Designing a nanobody against acireductone dioxygenase

The target is acireductone dioxygenase from Trichormus variabilis.

Target sequence: MATLLLEDGTIESNLDEIARELAPLGVYIKHYDPGTSILFPHLLIQDALTDKEKCHIVDLHNSVFEFIQQENGYLWCDLLNVHPGSPNLQTLIATYAKYHTHTAPEALYVLAGEMIFGFVKPDGSQVQLLVQSQDYLHIPSGVEHWCSLTASLSFKAVRYFTAADGWVPNYTGTQLNDSLNK

Starting nanobody, numbered sequentially along the chain: QVQLQESGGGLVQAGGSLRLSCTTSGFDPYSYALSWFRQAPGEEREFVGEILTRYNVTRYADSVKGRFTISRDNAKNTFYLQMNSLKTEDTAVYYCARRDSSEPVLDEESYDPWGQGTQVTVSS

Co-folded model of the target and the binder:
Amino acid sequence: MATLLLEDGTIESNLDEIARELAPLGVYIKHYDPGTSILFPHLLIQDALTDKEKCHIVDLHNSVFEFIQQENGYLWCDLLNVHPGSPNLQTLIATYAKYHTHTAPEALYVLAGEMIFGFVKPDGSQVQLLVQSQDYLHIPSGVEHWCSLTASLSFKAVRYFTAADGWVPNYTGTQLNDSLNK
Amino acid sequence: QVQLQESGGGLVQAGGSLRLSCTTSGFDPYSYALSWFRQAPGEEREFVGEILTRYNVTRYADSVKGRFTISRDNAKNTFYLQMNSLKTEDTAVYYCARRDSSEPVLDEESYDPWGQGTQVTVSS
Repeated sequence: MATLLLEDGTIESNLDEIARELAPLGVYIKHYDPGTSILFPHLLIQDALTDKEKCHIVDLHNSVFEFIQQENGYLWCDLLNVHPGSPNLQTLIATYAKYHTHTAPEALYVLAGEMIFGFVKPDGSQVQLLVQSQDYLHIPSGVEHWCSLTASLSFKAVRYFTAADGWVPNYTGTQLNDSLNK
Repeated sequence: QVQLQESGGGLVQAGGSLRLSCTTSGFDPYSYALSWFRQAPGEEREFVGEILTRYNVTRYADSVKGRFTISRDNAKNTFYLQMNSLKTEDTAVYYCARRDSSEPVLDEESYDPWGQGTQVTVSS
């Protein structure tokens, strides 16, 4: 379940309060159980997935994609699968772990593992959102954020896209307020 | 064993048409973007267009929009670049390349593997 770390060290774990904290940005989070997890439990704990296995998992979640596609103009989705041996691990870290925007909205549904998303609230404070299994996250077009893995280096999510080239970052130059800066 | 092989290049007059083919093997294209690039002598490689094969979503460089079309034949593991209204500026070696659709398009390192290339020459 999602948790929000505020700049003062406060940890919020009530989803309604997390949603209220993020609402001024237009960012929202939901917790959604599609009832599909029992159909592929071995695939969720595997590090590597074949193309066929990825397609199977995505197809099981078509109801989420169909809902989003009807409402928000989403064109396609994929399965992001990250683990310690992942060839895309360095690309994710280098690309998204600095504050950026993109013109495409960001939408994802977490199947397994976890990821941290950073935001700047209107008051200038920085917050960190941990997303976990069954969390759905939506970041509107143009909203400044970053994301990175935890020490687990494990994240499986269905991602939803409005553009063929995905989420192309425009770096803002905002500095992360993390342990390396404190 | 992942392979891409271009074919169908040649000499064509300006205003003419040509269709390039890229045959794929060793992977299921369903989870990938398949892309065309080109490189003129002394120039950097430039993006031409791509298709996300699962959803038939395409995009094109501005210089070729409306003239070039990407399509595929699932039965033959082949995707095509249909080039119409060719200009002398379209003269280049054309490459096909594969991108994991889950990765952002940042640079040429987003693509692996690349084909060997096929020459297209547009004469005036």

All structures and outcomes described here are computed predictions, not laboratory measurements.

The first mutant, R54E in CDR2, is predicted to weaken binding relative to its parent, the starting nanobody. Binder R54 rests against target V58 and forms a salt bridge with target D59. The mutant cannot be placed reliably on the target, but reversing the charge probably turns attraction to D59 into repulsion.

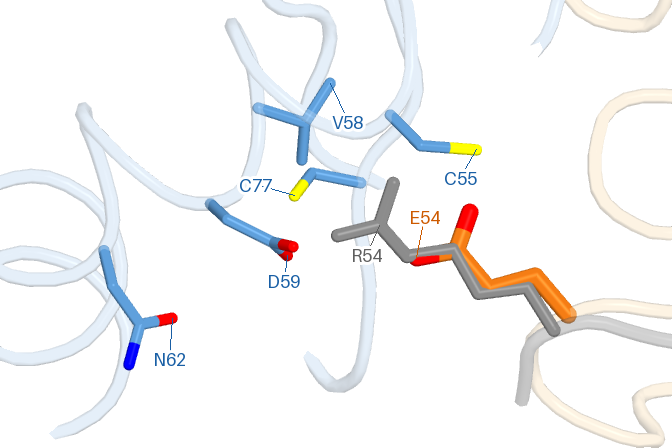
R54E near target V58 and D59, with the old side chain in gray, the new one in orange and target residues in blue. In every panel, a dashed line is a polar contact in that particular model; the description keeps to bonds found in a majority of the models.

Together, the CDR2 mutations L52I and Y55S underperform in silico. In the parent, both residues touch target W76, with L52 also reaching target A164 and Y55 reaching target C77. No dependable complex emerges, and the effect of moving leucine's branch point cannot be separated from that of removing the ring.

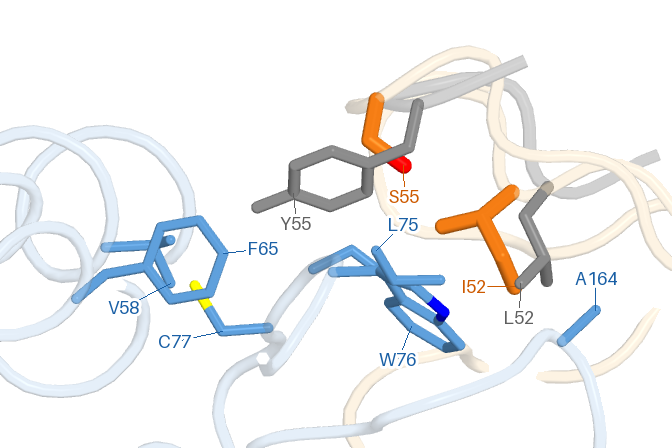
L52I and Y55S beside target W76, C77 and A164.

V57L, also in CDR2, is predicted to be harmful. The parent's valine lies against target L75 and A164. Leucine is also hydrophobic but longer, so it may fit this spot less well, although the mutant's placement is too uncertain to tell.

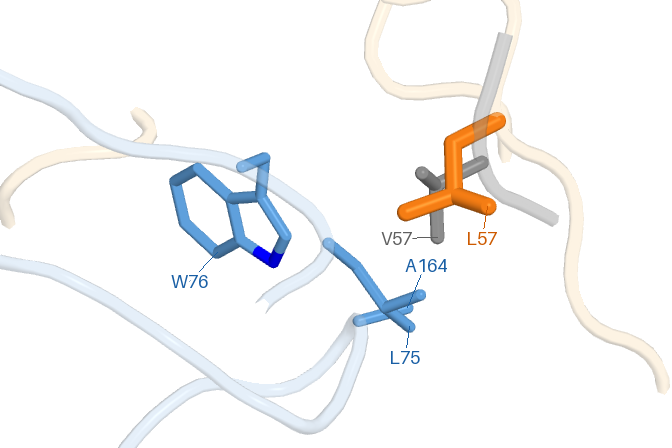
V57L with target L75, W76 and A164.

The CDR2 mutant R59F is expected to be a weaker binder. Binder R59 contacts target A164 and D165, putting a positive charge near an acidic side chain. No reliable mutant structure is obtained, but a neutral ring presumably loses that attraction.

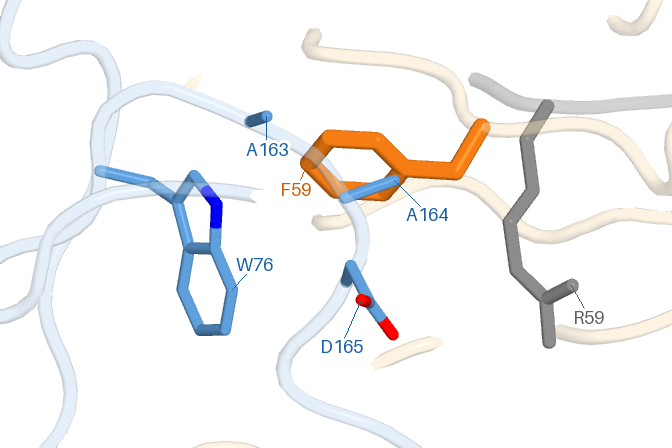
R59F next to target A164 and D165.

Y55G is predicted to impair binding. Glycine removes the whole side chain that lies against target W76 and C77, and it may also loosen CDR2. The mutant has no well-defined binding position from which to judge either effect.

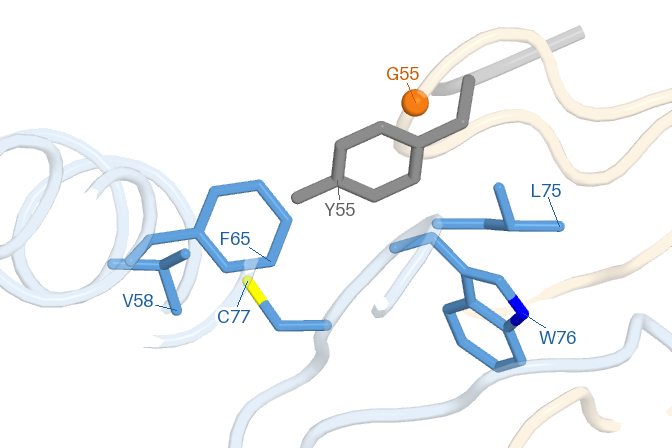
Y55G with target L75, W76 and C77.

Combining Y55G with L106D in CDR3 also underperforms the parent in silico. Besides losing the ring, this mutant puts a charge where leucine touches target P169. Its complex is uncertain, and because Y55G is unfavorable alone, the result says little about L106D.

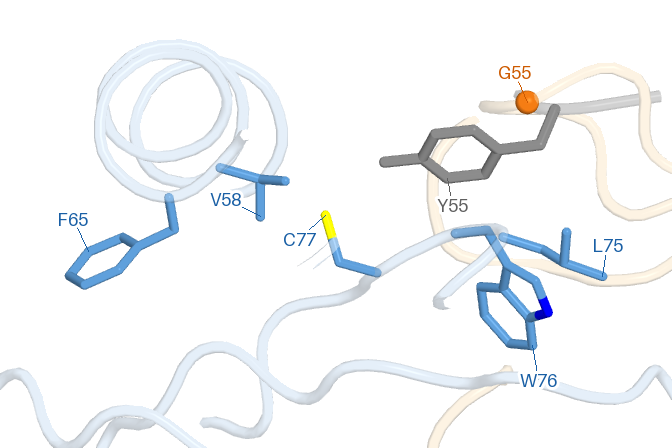
The Y55G site of the double mutant, with target W76 and C77.

The CDR2 pair L52I and V57K is predicted to be harmful. The original residues cover target L75, W76 and A164, a nonpolar patch that probably suits a charged lysine poorly. The mutant's modelled position is not trustworthy, and neither mutation can be blamed individually.

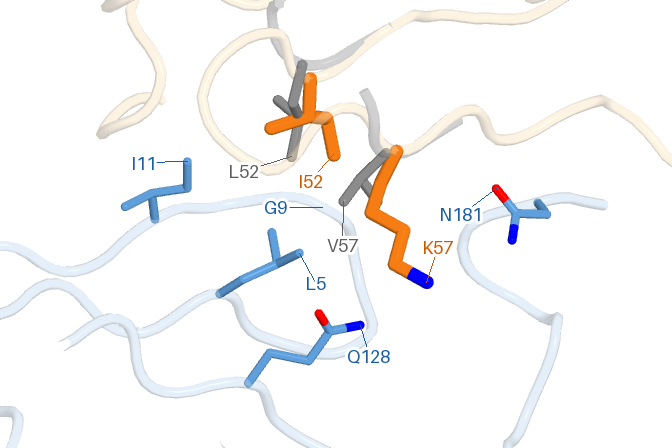
L52I and V57K, with the parent overlaid on the new pose and target L5, G9, I11, Q128 and N181 drawn.

On its own, Y55S is predicted to weaken binding. Serine keeps a hydroxyl but is probably too small to cover target W76 and C77 as tyrosine does. Although the complex remains uncertain, the agreement with Y55G suggests that the ring matters. The starting nanobody is still the parent.

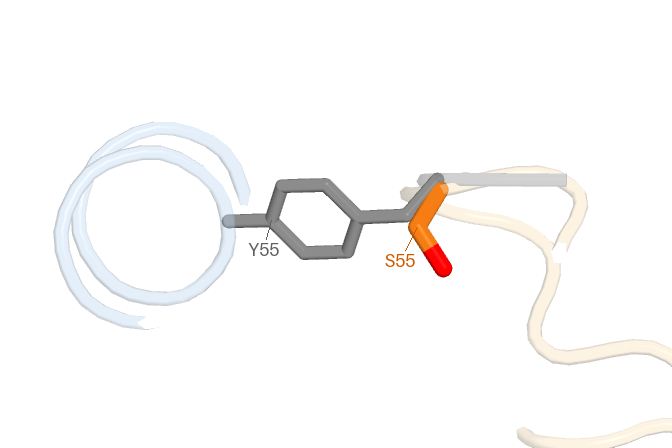
Y55S, with the parent overlaid on the new pose and no target residue near enough to draw.

A mutant carrying D28T in CDR1 and S102G in CDR3 outperforms the parent in silico. Position 28 only grazes target D51 before and after, while binder Y30 gains contact with D51. The backbone hydrogen bond from S102 to target R159 gives way to light contact between glycine and target D78 and R159. Removing a negative charge near D51 may help, as may a more flexible CDR3, but this mutant cannot separate the two. It becomes the parent.

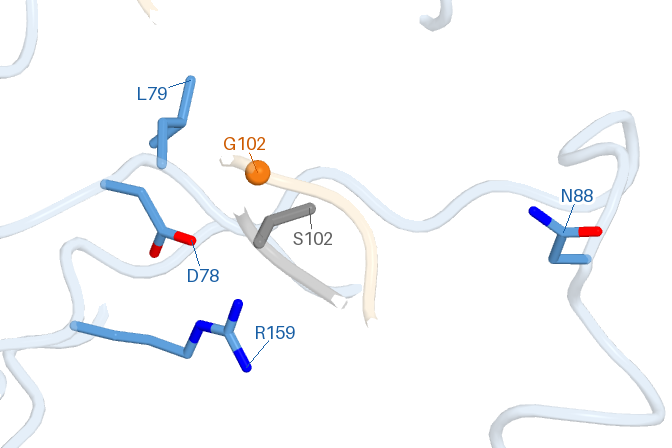
S102G near target D78 and R159.

R54N and V57M, both in CDR2, are together predicted to weaken binding sharply. Neutral asparagine cannot replace arginine's salt bridge with target D59, and methionine may be too long for valine's place against target L75 and A164. Both ideas fit the earlier single mutants, but there is no credible bound structure to confirm them.

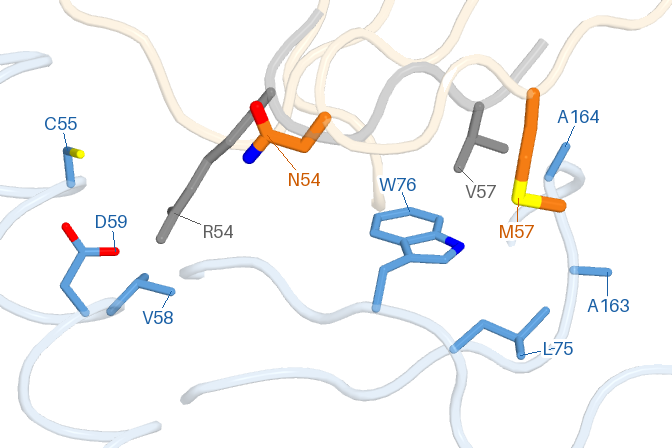
R54N and V57M with target C55, D59, L75 and A164.

L106Y in CDR3 is predicted to impair binding. In the current parent, the leucine merely brushes target T95. So slight a contact does not explain the result, and the mutant's position on the target is unresolved.

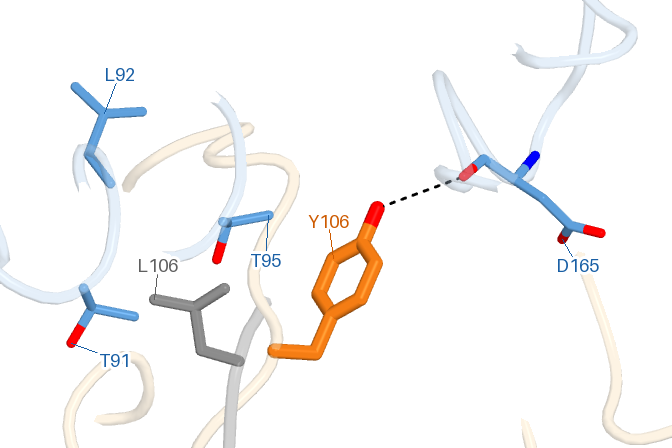
L106Y with target T91, L92, T95 and D165.

S101A in CDR3 is predicted to strengthen binding greatly. Both serine and alanine sit against target W76, and a methyl group probably suits that aromatic surface better than a hydroxyl that must shed water. Elsewhere, binder Y32 gains a hydrogen bond to target D51, while binder Y55 loses its packing against target C77. S101A is carried forward.

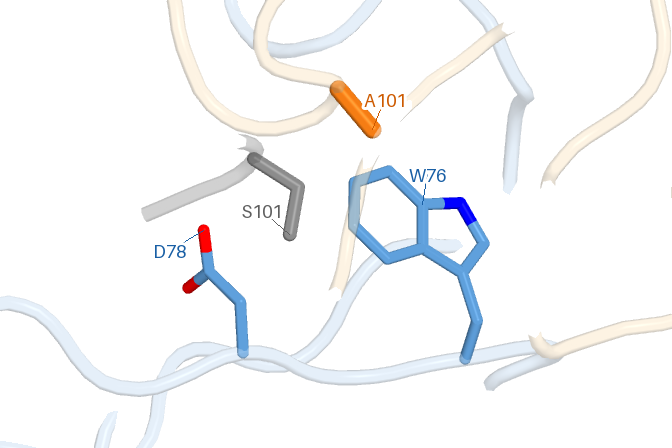
S101A beside target W76 and D78.

The CDR3 combination of G102S and E103Y is predicted to be harmless, with no clear gain. In these models, either residue at 102 hydrogen bonds through its backbone to target R159. At 103, a salt bridge to R159 is exchanged for contact with target N88 and L92. Binder Y32 loses its hydrogen bond to target D51, but binder D100 also escapes the like charge of target D78. These changes may cancel, and the parent is kept.

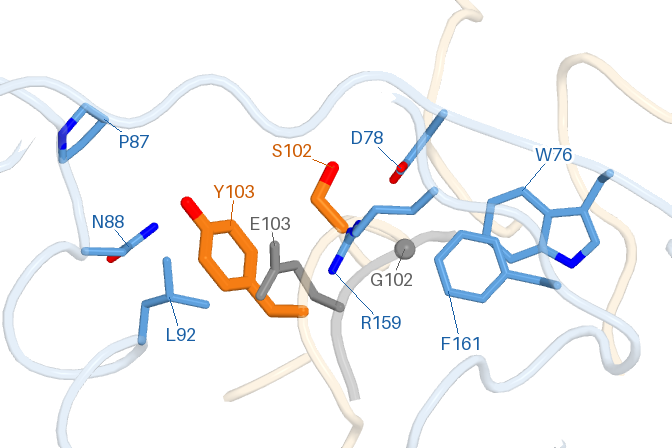
G102S and E103Y among target N88, L92 and R159.

With Y30K in CDR1 and R99K in CDR3, the nanobody is expected to be a much weaker binder. The parent's Y30 lies against target D51, K54 and C55 and hydrogen bonds to the backbone of target L79, while its R99 bonds to the backbone of target A164. Lysine has neither tyrosine's ring nor arginine's hydrogen-bonding geometry. Either loss could matter, and the mutant yields no reliable complex.

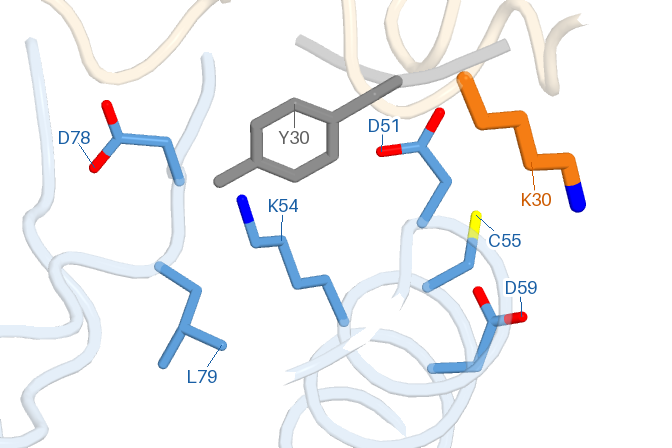
Y30K near target D51, K54, C55 and L79.

E50L in CDR2 is predicted to be helpful. Both side chains make only glancing contact with target A164 and D165, so the benefit is probably indirect: removing a negative charge may make D165 easier to approach. Consistent with this, binder R59 now forms a salt bridge with D165. Binder S31 also gains contact with target W76 and a hydrogen bond to the backbone of target C77, although binder R99 loses its bond to A164. The E50L mutant becomes the parent.

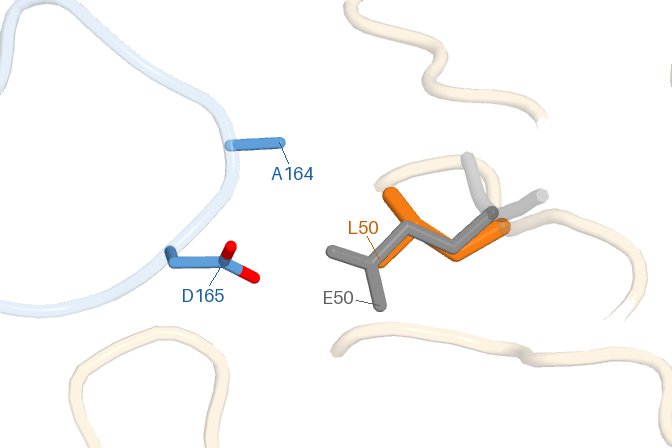
E50L with target A164 and D165.

S31D in CDR1 underperforms in silico. Aspartate keeps serine's contact with target D78 but loses both the packing against target W76 and the hydrogen bond to the target C77 backbone. Neighboring binder Y30 also loses its bond to target L79. Placing one carboxylate beside another probably disturbs this part of the loop.

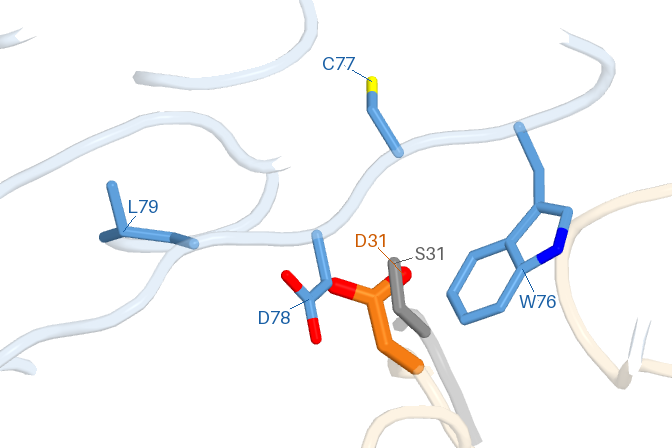
S31D alongside target W76, C77, D78 and L79.

Y55M is predicted to impair binding severely. In this parent, the tyrosine touches target W76 and hydrogen bonds to the backbone of target C77. Methionine contacts target L75 and W76 but lacks that bond. Taken with the glycine and serine mutants, this suggests that the position needs both the ring and the hydroxyl it holds in place.

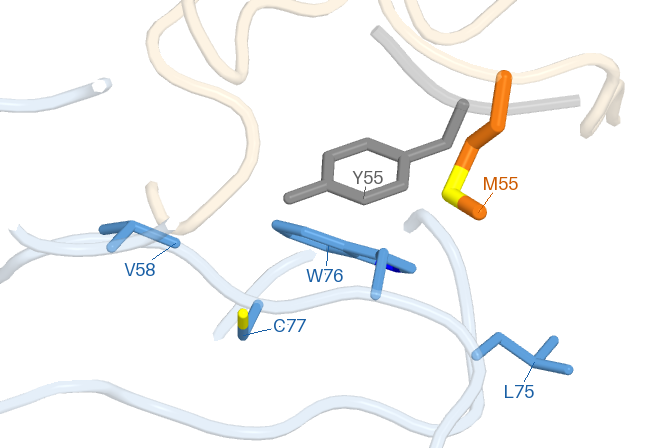
Y55M beside target L75, W76 and C77.

The CDR3 mutation P104F is predicted to weaken binding. Proline rests on target T95 and Y96, whereas phenylalanine reaches target W76, F161, D165, G166 and W167. Meanwhile, binder S31 loses its hold on target W76, C77 and D78. The large ring appears to gain its contacts at the expense of CDR1, so touching more of the target locally need not improve the whole interface.

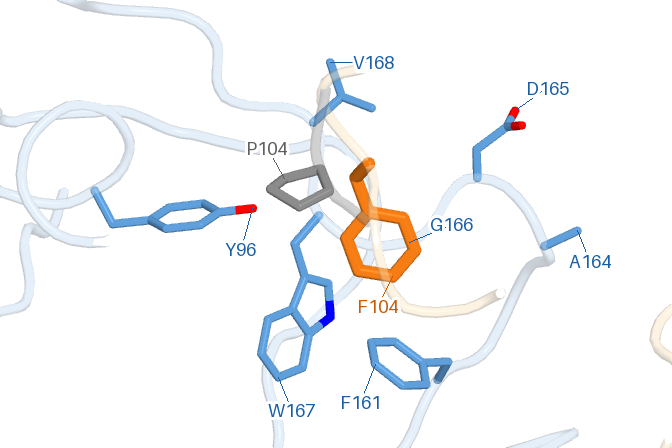
P104F among target Y96, F161, D165, G166 and W167.

R54F is predicted to be very harmful. Arginine touches target C55 and pairs with target D59, while phenylalanine makes no consistent target contact. Elsewhere, binder R99 loses a salt bridge to target D165, and binder A101 a backbone hydrogen bond to target G166. Every replacement tried at 54 removes the positive charge, which points to the D59 salt bridge as the likely requirement.

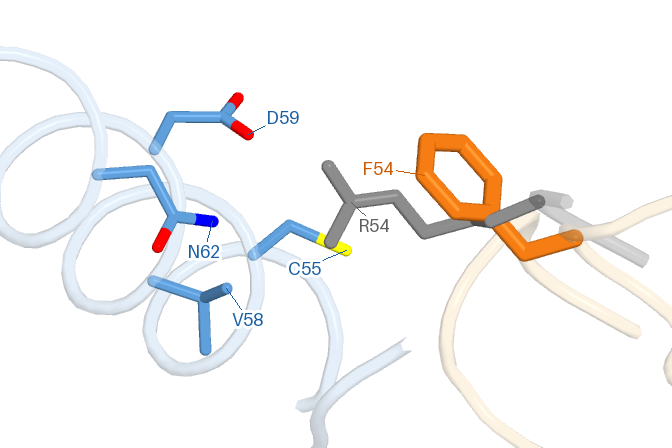
R54F near target C55, V58 and D59.

The best design carries D28T, E50L, S101A and S102G. It has a confidently modelled interface and is expected to be a much stronger binder than the starting nanobody.

Final sequence: QVQLQESGGGLVQAGGSLRLSCTTSGFTPYSYALSWFRQAPGEEREFVGLILTRYNVTRYADSVKGRFTISRDNAKNTFYLQMNSLKTEDTAVYYCARRDAGEPVLDEESYDPWGQGTQVTVSS

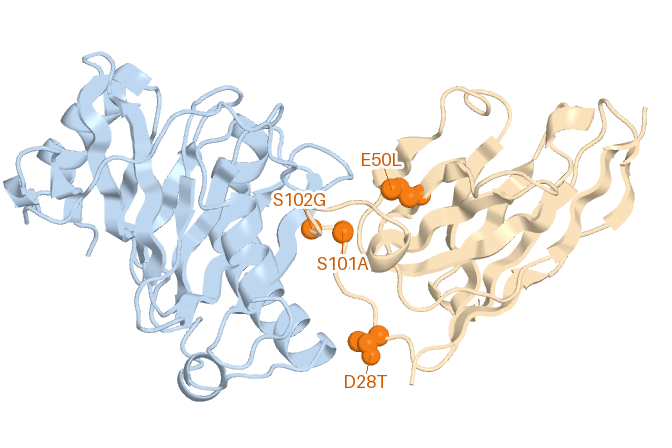
The whole final complex, with the target in pale blue, the binder in pale orange and side chains that differ from the start as orange spheres.

The predictions favor a binder that surrounds the target strand bearing W76 with closely fitting side chains: alanine at 101, leucine at 52, valine at 57, and serine at 31 and tyrosine at 55, which both hydrogen bond to the target C77 backbone. Around this center, they favor arginine at 54 for target D59 and arginines at 59 and 99 for target D165. Binder Y30 and Y32 meet the target helix at D51, and binder P104 covers target T95 and Y96. Support for binder positions 30, 32, 52 and 99 is less direct, since none is mutated alone, while 102 and 103 appear to tolerate some variation.

The predictions disfavor acidic binder residues near the target's aspartates, as at 31, 50, 54 and possibly 28. They also disfavor giving up the tyrosine at 55 or the arginines at 54 and 59, and adding bulk at 57, 104 or 106.